# Nanobody variants against a gamma-butyrobetaine hydroxylase-like domain

The target was the gamma-butyrobetaine hydroxylase-like N-terminal domain-containing protein from *Acuticoccus*.

Target sequence: MQPIPWPTRLTVNRDHSVLTVDYDDGTRHAVSAELLRVMTPSAERTGHGARQVIGGKRGVTIRSIDPVGRYAVRIGFDDGHDTGLYTFETLHNLGTSPDELFAAYEAELAKVALSRDRPGIAPAPS

Starting nanobody, numbered sequentially along the chain: DVQLVESGGGLVQPGGSLRLSCAASGFTSDDYTLGWFRQAPGKEREFIGAIQVLSGLKFYAVSVKGRFTISRDNSKNTLYLQMNSLRPEDTAVYYCAAASEGALPYDESFDYWGQGTLVTVSS

Backbone model:
């Protein structure tokens, strides 16, 4: 694994829909609250033996960001979920190709009969 | 010119409460973060909490979450720190600080600093 650059700033926009992460190499990533929420590293998504796909999160917003140690933040959302611990490596990975990750997520939703507007949790398709 | 002026420090008994103020001026936009740090004698400066002005998003250090509350008066551009259930280990000089845009909970992320206000928690 190549080392990632170190984050220098975390900014949330006015409507709480986007987290911007600035890095010491001049890189700036923008990660939507929805992408953060549906890619949560918590057990809700990682499951017990099968990764889960989470629907119904269109328009979700960031409610809190709390530092945990020197390498991570806990992000809480307006739907009440706050169990995701996002390492700076995880944030960097999400910000590298967010449109590709989101397109793959949308494809998975369709396969399990969920949508960005239809709530539910289902095992990821094979 | 950005200026930050703290007030409200003083002597308080354990279990007591105190509210600190930080008058902030000289910012040209809402795109900044205001925060509180403290430094006890012989210790490194410690992040307490911050608010991103544009979003209203608040950050708290674990050590003070639930006891300390950050708030801001938009009309006066004043940052407050409400400290409840104070303990002798809360004795420190408390600093107001500001960063353009967002900030991490480290002092190197903050560009502007006040002079500090002393809080002493003692019997």
């Amino acid at each position: 694994m190549q080392p990632i650059p170190w984050p220098t700033r975390l900014t949330v926009n006015r409507d709480h829909s986007v987290l911007t992460v600035d890095y010491d190499d001049g890189t700036r990533h923008a990660v939507s609250a929805e992408l953060l929420r549906v890619m949560t590293p918590s057990a809700e998504r990682t499951g017990h033996g099968a990764r889960q796909v989470i629907g119904g999160k269109r328009g979700v917003t960031i409610r809190s960001i709390d530092p945990v140690g020197r390498y991570a933040v806990r992000i809480g959302f307006d739907d009440g979920h706050d169990t995701g611990l996002y390492t700076f490596e995880t944030l960097h990975n999400l910000g590298t190709s967010p449109d590709e990750l989101f397109a793959a997520y949308e494809a998975e939703l369709a396969k399990v009969a969920l949508s960005r507007d239809r709530p539910g949790i289902a095992p990821a398709p094979s | 010119d950005v200026q930050l002026v703290e007030s409200g420090g003083g002597l308080v008994q354990p279990g007591g409460s105190l509210r600190l103020s930080c008058a902030a001026s000289g910012f040209t936009s809402d795109d900044y973060t205001l925060g509180w740090f403290r430094q006890a004698p012989g210790k490194e400066r410690e992040f307490i909490g911050a608010i991103q002005v544009l979003s209203g998003l608040k950050f708290y250090a674990v050590s003070v979450k639930g006891r300390f509350t950050i708030s801001r008066d938009n009309s006066k551009n004043t940052l407050y720190l409400q400290m409840n259930s104070l303990r002798p280990e809360d004795t420190a000089v408390y600093y107001c600080a500001a960063a353009s845009e967002g900030a991490l909970p480290y002092d190197e992320s903050f560009d502007y600093w006040g002079q500090g206000t002393l809080v002493t928690v003692s019997s």

All structures and binding effects here were computed, and confirming them would take experiments.

## Gln52→Thr

In the binder's CDR2, Gln52 hydrogen-bonded to the backbone of target Leu10 and Val12. Threonine was predicted to destabilize the complex, so the starting design remained the parent sequence. The mutant could not be placed reliably, but threonine was probably too short to reach that target strand.

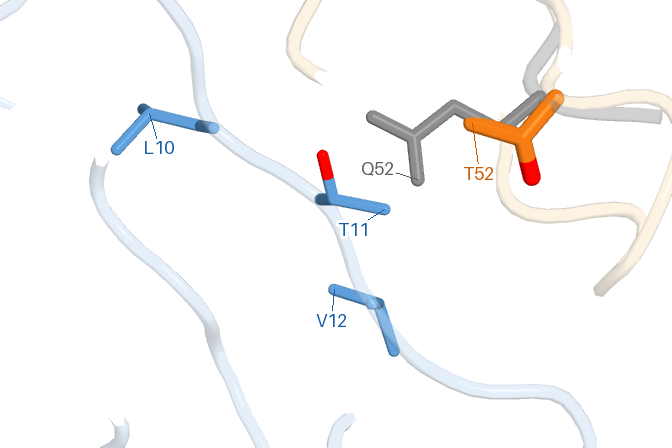
Gln52→Thr overlaid on the parent pose, with the old side chain gray, the new one orange and target Leu10, Thr11 and Val12 blue. Dashes in these pictures mark polar contacts in a single prediction; the description keeps to bonds found in a majority of the models.

## Pro105→Phe

Pro105 in the binder's CDR3 rested against target Pro67. This edit was predicted to stabilize the complex greatly and was carried forward. Phe105 kept that contact and reached target Leu10 and Val73, while binder Leu57 gained target Ile62. The aromatic ring likely covered a hydrophobic patch that proline had left exposed.

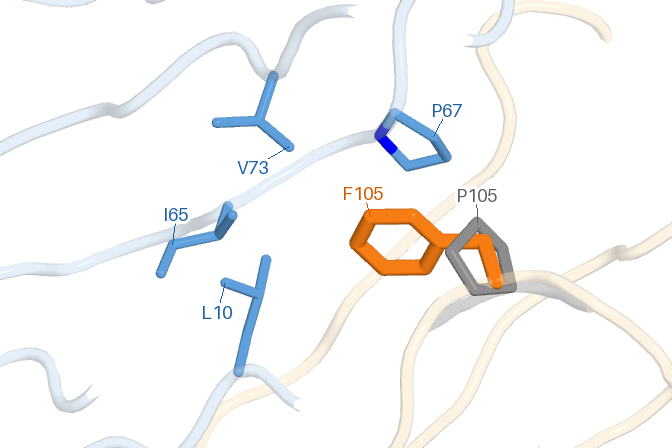
Pro105→Phe beside target Leu10, Ile65, Pro67 and Val73.

## Leu57→Thr

Binder Leu57, in CDR2, lay against target Val12, His16, Ile62, Arg63 and Ile65. Strong destabilization was predicted for threonine, and leucine was retained. No dependable pose emerged, though a smaller, more polar side chain plausibly suited this largely hydrophobic surface poorly.

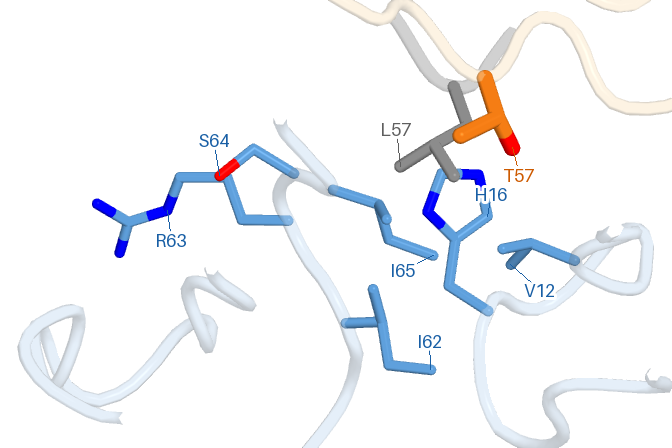
Leu57→Thr with target Val12, His16 and Ile62 through Ile65.

## Leu57→Phe and Phe59→Ser

This mutant changed the same leucine along with binder Phe59, which touched target Ile65. The pair was predicted to stabilize the complex and entered the parent sequence. Phe57 kept leucine's contacts and added target Ser64, while Ser59 hydrogen-bonded to the Ile65 backbone. Broader packing, the new bond or both could have helped.

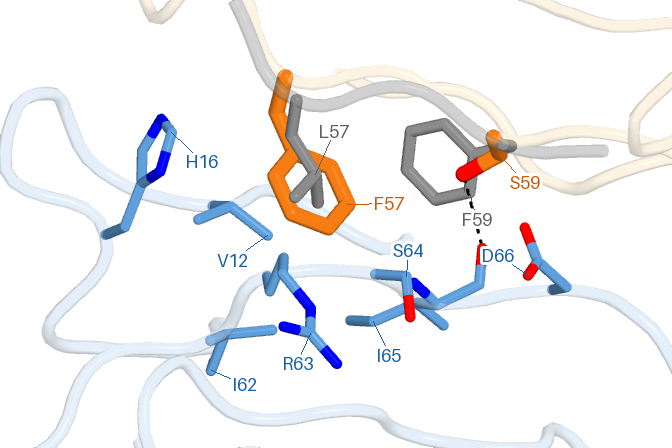
Leu57→Phe and Phe59→Ser with target Val12, His16 and Ile62 through Asp66.

## Gly56→Ala and Glu101→Gly

Binder Gly56 in CDR2 had no persistent target contact, whereas Glu101 in CDR3 packed against target Arg9 and formed a salt bridge with it. Together the edits were predicted to stabilize the complex, and both were kept. Ala56 also lacked a steady partner, and Gly101 only grazed Arg9. The contacts did not explain the gain.

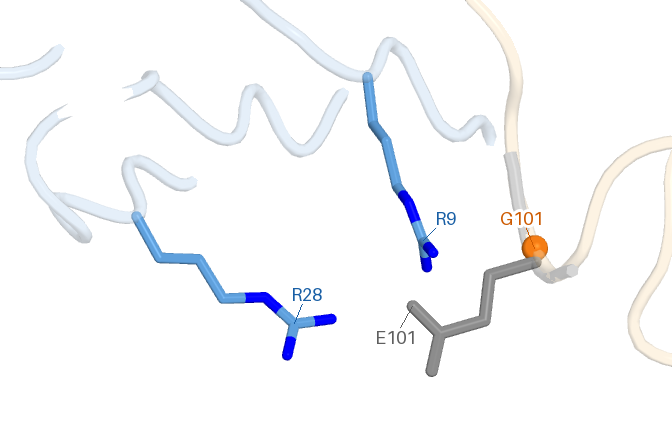
Glu101→Gly near target Arg9 and Arg28.

## Ser55→Arg

Binder Ser55, in CDR2, hydrogen-bonded to the backbone of target Val12 and, through its own backbone, to target His16. Arginine was predicted to destabilize the complex and was dropped. It kept the His16 bond and lay along target Thr11, Val12 and Asn13, but this packing apparently did not offset losing the Val12 bond or confining a long, charged side chain.

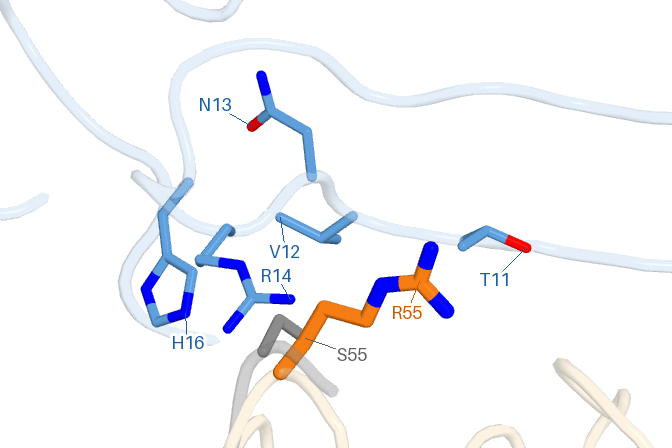
Ser55→Arg with target Thr11 through Arg14 and His16.

## Phe105→Gly

In the parent sequence, Phe105 contacted target Leu10, Ile65, Pro67 and Val73. Removing its side chain was predicted to destabilize the complex severely, so phenylalanine stayed. Glycine managed only a faint contact with Pro67, supporting the inference that this patch needed hydrophobic bulk.

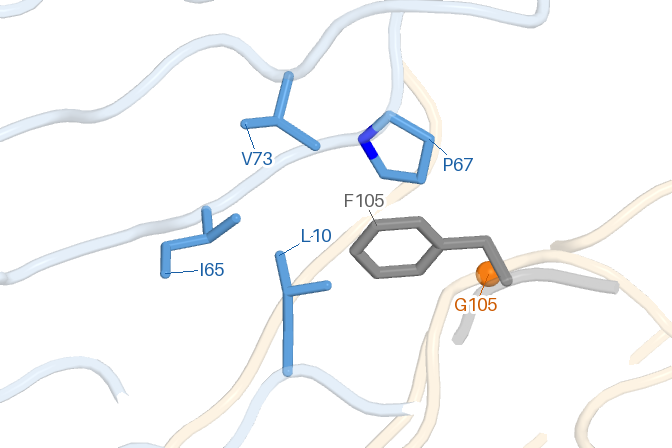
Phe105→Gly beside target Leu10, Ile65, Pro67 and Val73.

## Gln52→His and Phe57→Tyr

Binder Gln52 bonded to the backbone of target Leu10 and Val12, and binder Phe57 covered target Val12, His16 and Ile62 through Ile65. The double mutant was predicted to form a much less stable complex and was set aside. His52 merely brushed target Thr11 and Val12. Tyr57 covered less of the target and hydrogen-bonded to the Ile65 backbone, while binder Ser59 lost its bond there. Either the missing glutamine bonds or competition from tyrosine's hydroxyl could have contributed.

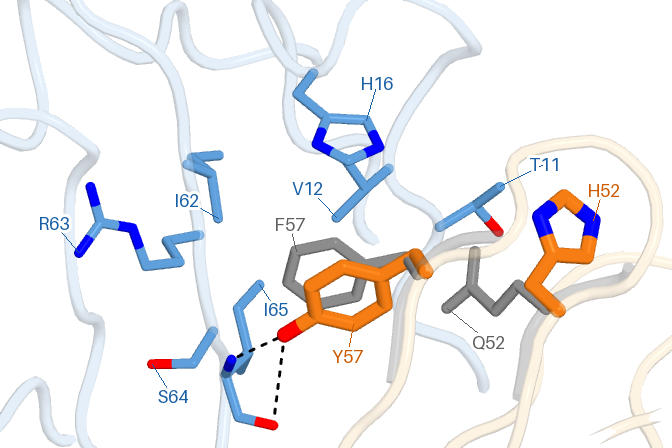
Gln52→His and Phe57→Tyr with target Thr11, Val12, His16 and Ile62 through Ile65.

## Ser59→Val and Gly102→Thr

Binder Ser59 bonded to the target Ile65 backbone, and the backbone of CDR3 Gly102 bonded to target Thr11. Modelling indicated strong destabilization, and neither edit was kept. The pose was uncertain. Valine lacked serine's hydroxyl, and threonine may have crowded the target strand.

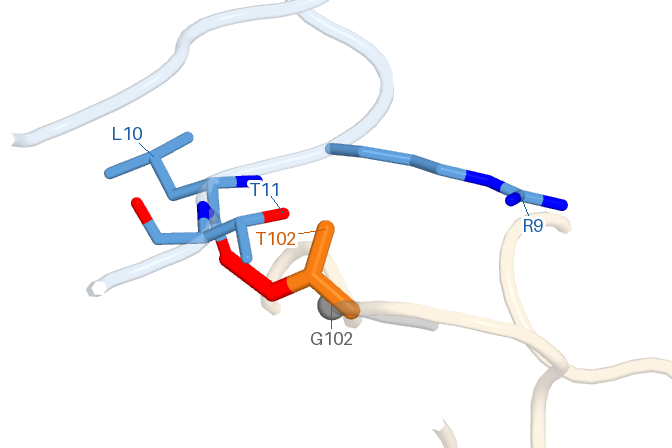
Gly102→Thr near target Arg9, Leu10 and Thr11.

## Gly101→Gln and Gly102→Leu

Of these adjacent binder glycines, Gly101 lightly touched target Arg9 and Gly102 bonded to target Thr11. Replacing both was predicted to destabilize the complex greatly, leaving the parent sequence unchanged. Gln101 packed against Arg9, but Leu102 lost the hydrogen bond and only skimmed target Arg9 through Thr11. The loop may have needed glycine's small size or flexibility.

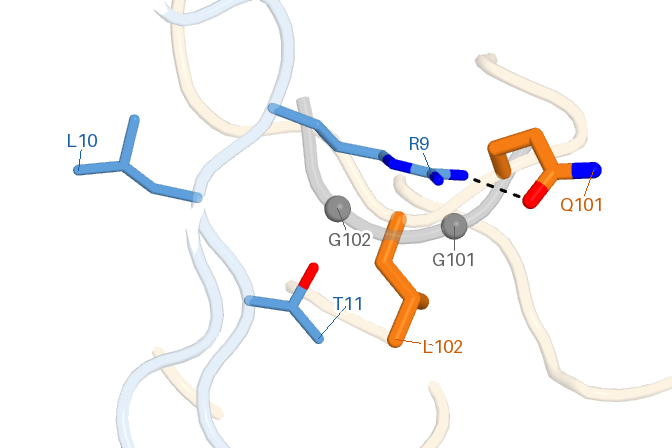
Gly101→Gln and Gly102→Leu along target Arg9, Leu10 and Thr11.

## Gly102→Ala and Tyr106→Phe

In CDR3, Gly102 bonded to target Thr11, and Tyr106 to the backbone of target Arg70. These conservative edits were predicted to destabilize the complex and were not retained. Ala102 touched Thr11 and formed a backbone-to-backbone hydrogen bond with target Leu10, while Phe106 met target Phe88. The new contacts seemingly did not compensate for the original bonds, although neither edit could be blamed alone.

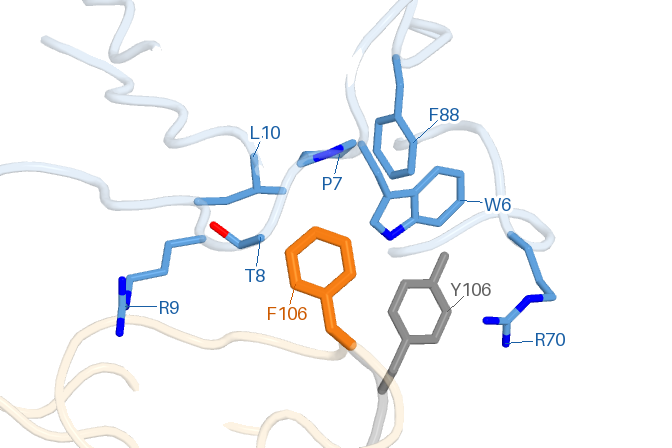
Tyr106→Phe with target Trp6 through Leu10, Arg70 and Phe88.

## Leu54→Trp and Phe57→Leu

In CDR2, Leu54 leaned on target Arg14, and Phe57 spanned target Val12, His16 and Ile62 through Ile65. The edits were predicted to stabilize the complex, and this mutant became the parent sequence. Trp54 packed against target Thr11 and Arg14 and hydrogen-bonded to the Val12 backbone, as binder Ser55 lost its bond there. Leu57 kept phenylalanine's contacts except target Arg63, and Asp30 in CDR1 gained a salt bridge with Arg14. The indole's broad face and NH donor offered a plausible explanation, but tryptophan was not tested alone.

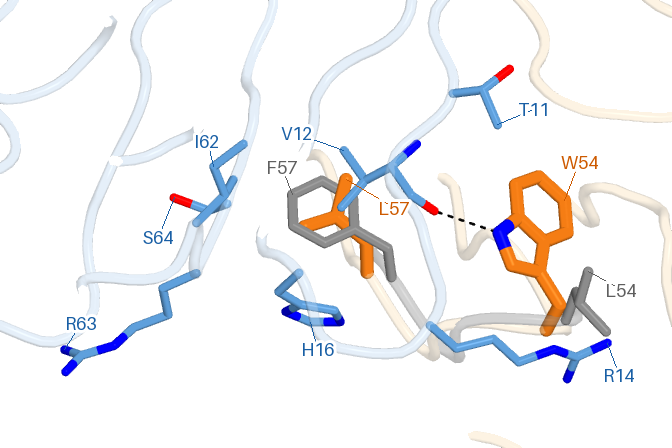
Leu54→Trp and Phe57→Leu with target Thr11, Val12, Arg14, His16 and Ile62 through Ser64.

## Ser59→Phe

Binder Ser59, still bonded to the target Ile65 backbone, was returned to phenylalanine. The complex was predicted to be destabilized, so serine stayed. Phe59 packed against Ile65 without the bond. Elsewhere, binder Leu57 gained target Arg63, and target Arg9 traded packing with binder Leu104 for a bond to the binder's Gly102 backbone. This single edit suggested that a small hydrogen-bonding residue suited position 59 better than an aromatic one.

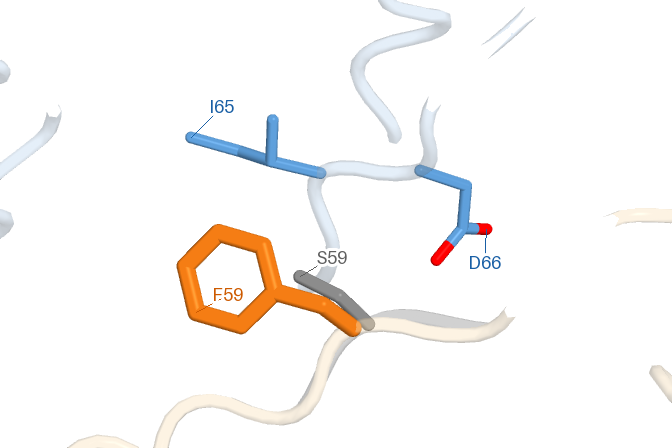
Ser59→Phe beside target Ile65 and Asp66.

## Gln52→Trp and Ser100→Tyr

Binder Gln52 bonded to the backbone of target Leu10 and Val12, while the backbone of CDR3 Ser100 bonded to target Arg9. A large destabilization was predicted, and both edits were discarded. Trp52 packed against and bonded to Leu10 but missed Val12, and Tyr100 scarcely reached Arg9. Binder Trp54 lost its Thr11 contact and Val12 bond on the target, and binder Asp30 lost its salt bridge, suggesting that the added bulk displaced neighboring residues.

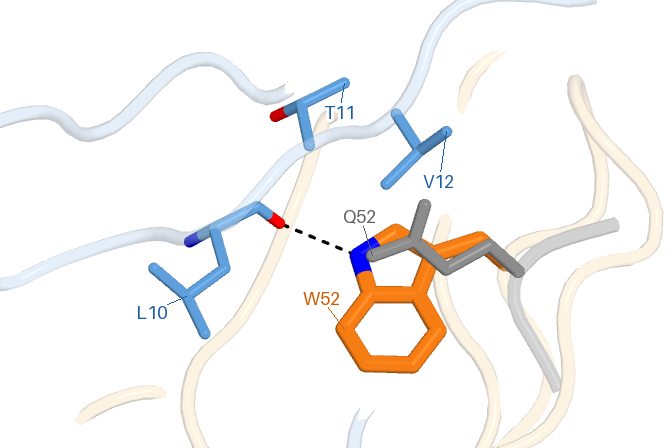
Gln52→Trp with target Leu10, Thr11 and Val12.

## Ser59→Asn and Tyr106→Ala

Binder Ser59 bonded to the target Ile65 backbone, and binder Tyr106 now rested on target Trp6. The pair was predicted to destabilize the complex markedly and was not adopted. Asn59 touched target Asp66 without the Ile65 bond, and Ala106 made no lasting contact. Binder Phe105 gained target Ile65, while binder Leu104 lost target Arg9. Losses at either edited position could have explained the result.

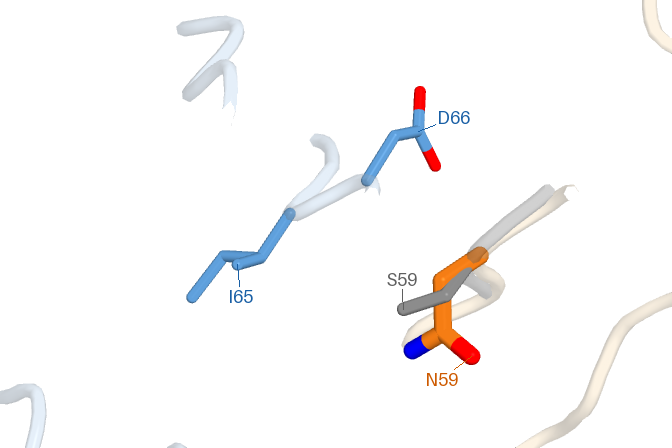
Ser59→Asn beside target Ile65 and Asp66.

## Gln52→Thr and Leu57→Phe

Binder Gln52 bonded to the target backbone at Leu10 and Val12, and binder Leu57 contacted target Val12, His16, Ile62, Ser64 and Ile65. The computed effect was strongly destabilizing, so the parent sequence stood. Thr52 made no steady contact, while Phe57 added target Arg63. Binder Trp54, Gly102 and Phe105 gained contacts, and binder Leu104 lost target Arg9. Since Gln52→Thr had also been unfavorable alone, the missing glutamine bonds were the likelier cause.

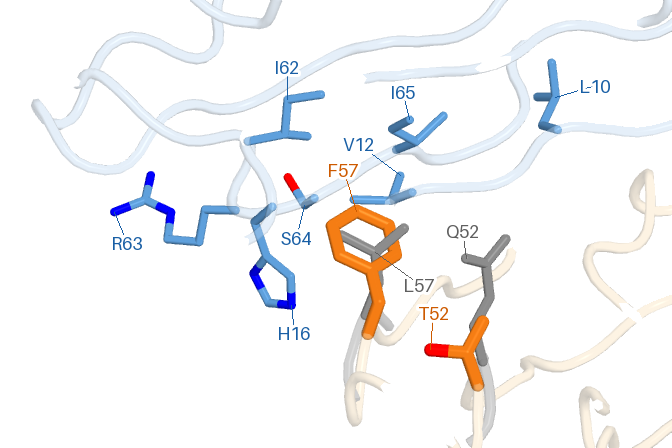
Gln52→Thr and Leu57→Phe with target Leu10, Val12, His16 and Ile62 through Ile65.

## Ser59→Tyr and Gly102→Asn

Binder Ser59 held its bond to target Ile65, while binder Gly102 now only grazed target Thr8 through Thr11. These edits were predicted to destabilize the complex greatly and were rejected. No reliable pose was available to explain why, although the result matched the other mutants that enlarged either residue.

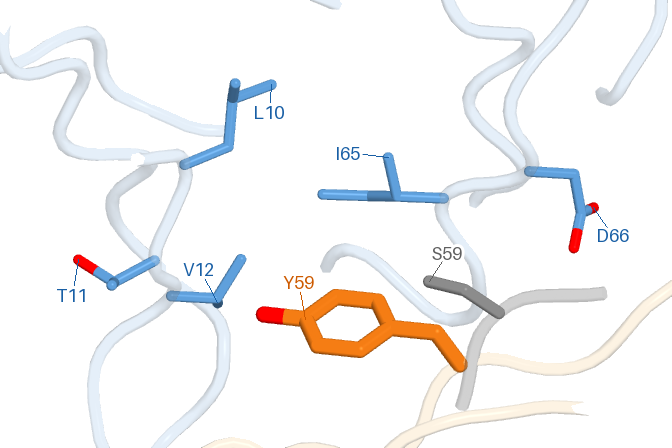
Ser59→Tyr with target Leu10 through Val12, Ile65 and Asp66.

## The resulting design and the target's preferences

The best design was the mutant made with Leu54→Trp and Phe57→Leu, whose complex was confidently modelled and predicted to be far more stable than the starting one. Relative to the start, it carried Leu54→Trp, Gly56→Ala, Phe59→Ser, Glu101→Gly and Pro105→Phe.

Final sequence: DVQLVESGGGLVQPGGSLRLSCAASGFTSDDYTLGWFRQAPGKEREFIGAIQVWSALKSYAVSVKGRFTISRDNSKNTLYLQMNSLRPEDTAVYYCAAASGGALFYDESFDYWGQGTLVTVSS

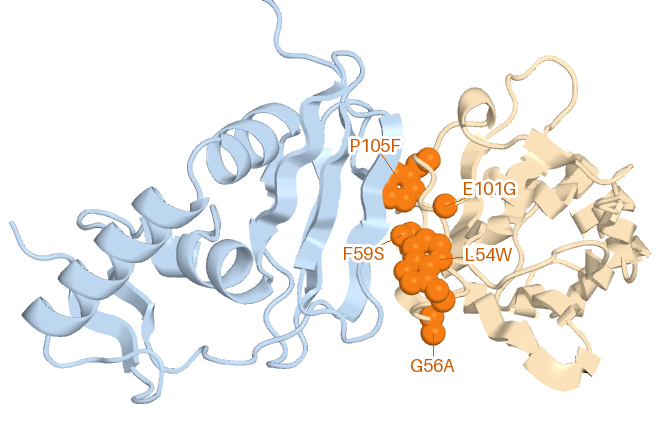
The final complex, with the target pale blue, the binder pale orange and side chains differing from the start as orange spheres.

The predictions favored a binder that combined hydrophobic packing with hydrogen bonds to the backbone of the target's strands. Single edits supported an aromatic ring at binder position 105 over target Leu10, Pro67 and Val73, glutamine at 52 reaching the target Leu10 and Val12 backbone, and serine at 59 for the target Ile65 backbone. Binder position 57 suited leucine or phenylalanine against target Val12, Ile62 and Ile65. Support for binder Trp54, Gly101, Gly102 and Tyr106 came only from paired edits and was less certain.

The predictions disfavored losing the ring at binder position 105, replacing Gln52, enlarging Ser59, and placing threonine at 57 or arginine at 55. Every mutant that gave position 102 a side chain was also predicted to be less stable, making glycine the safer choice there.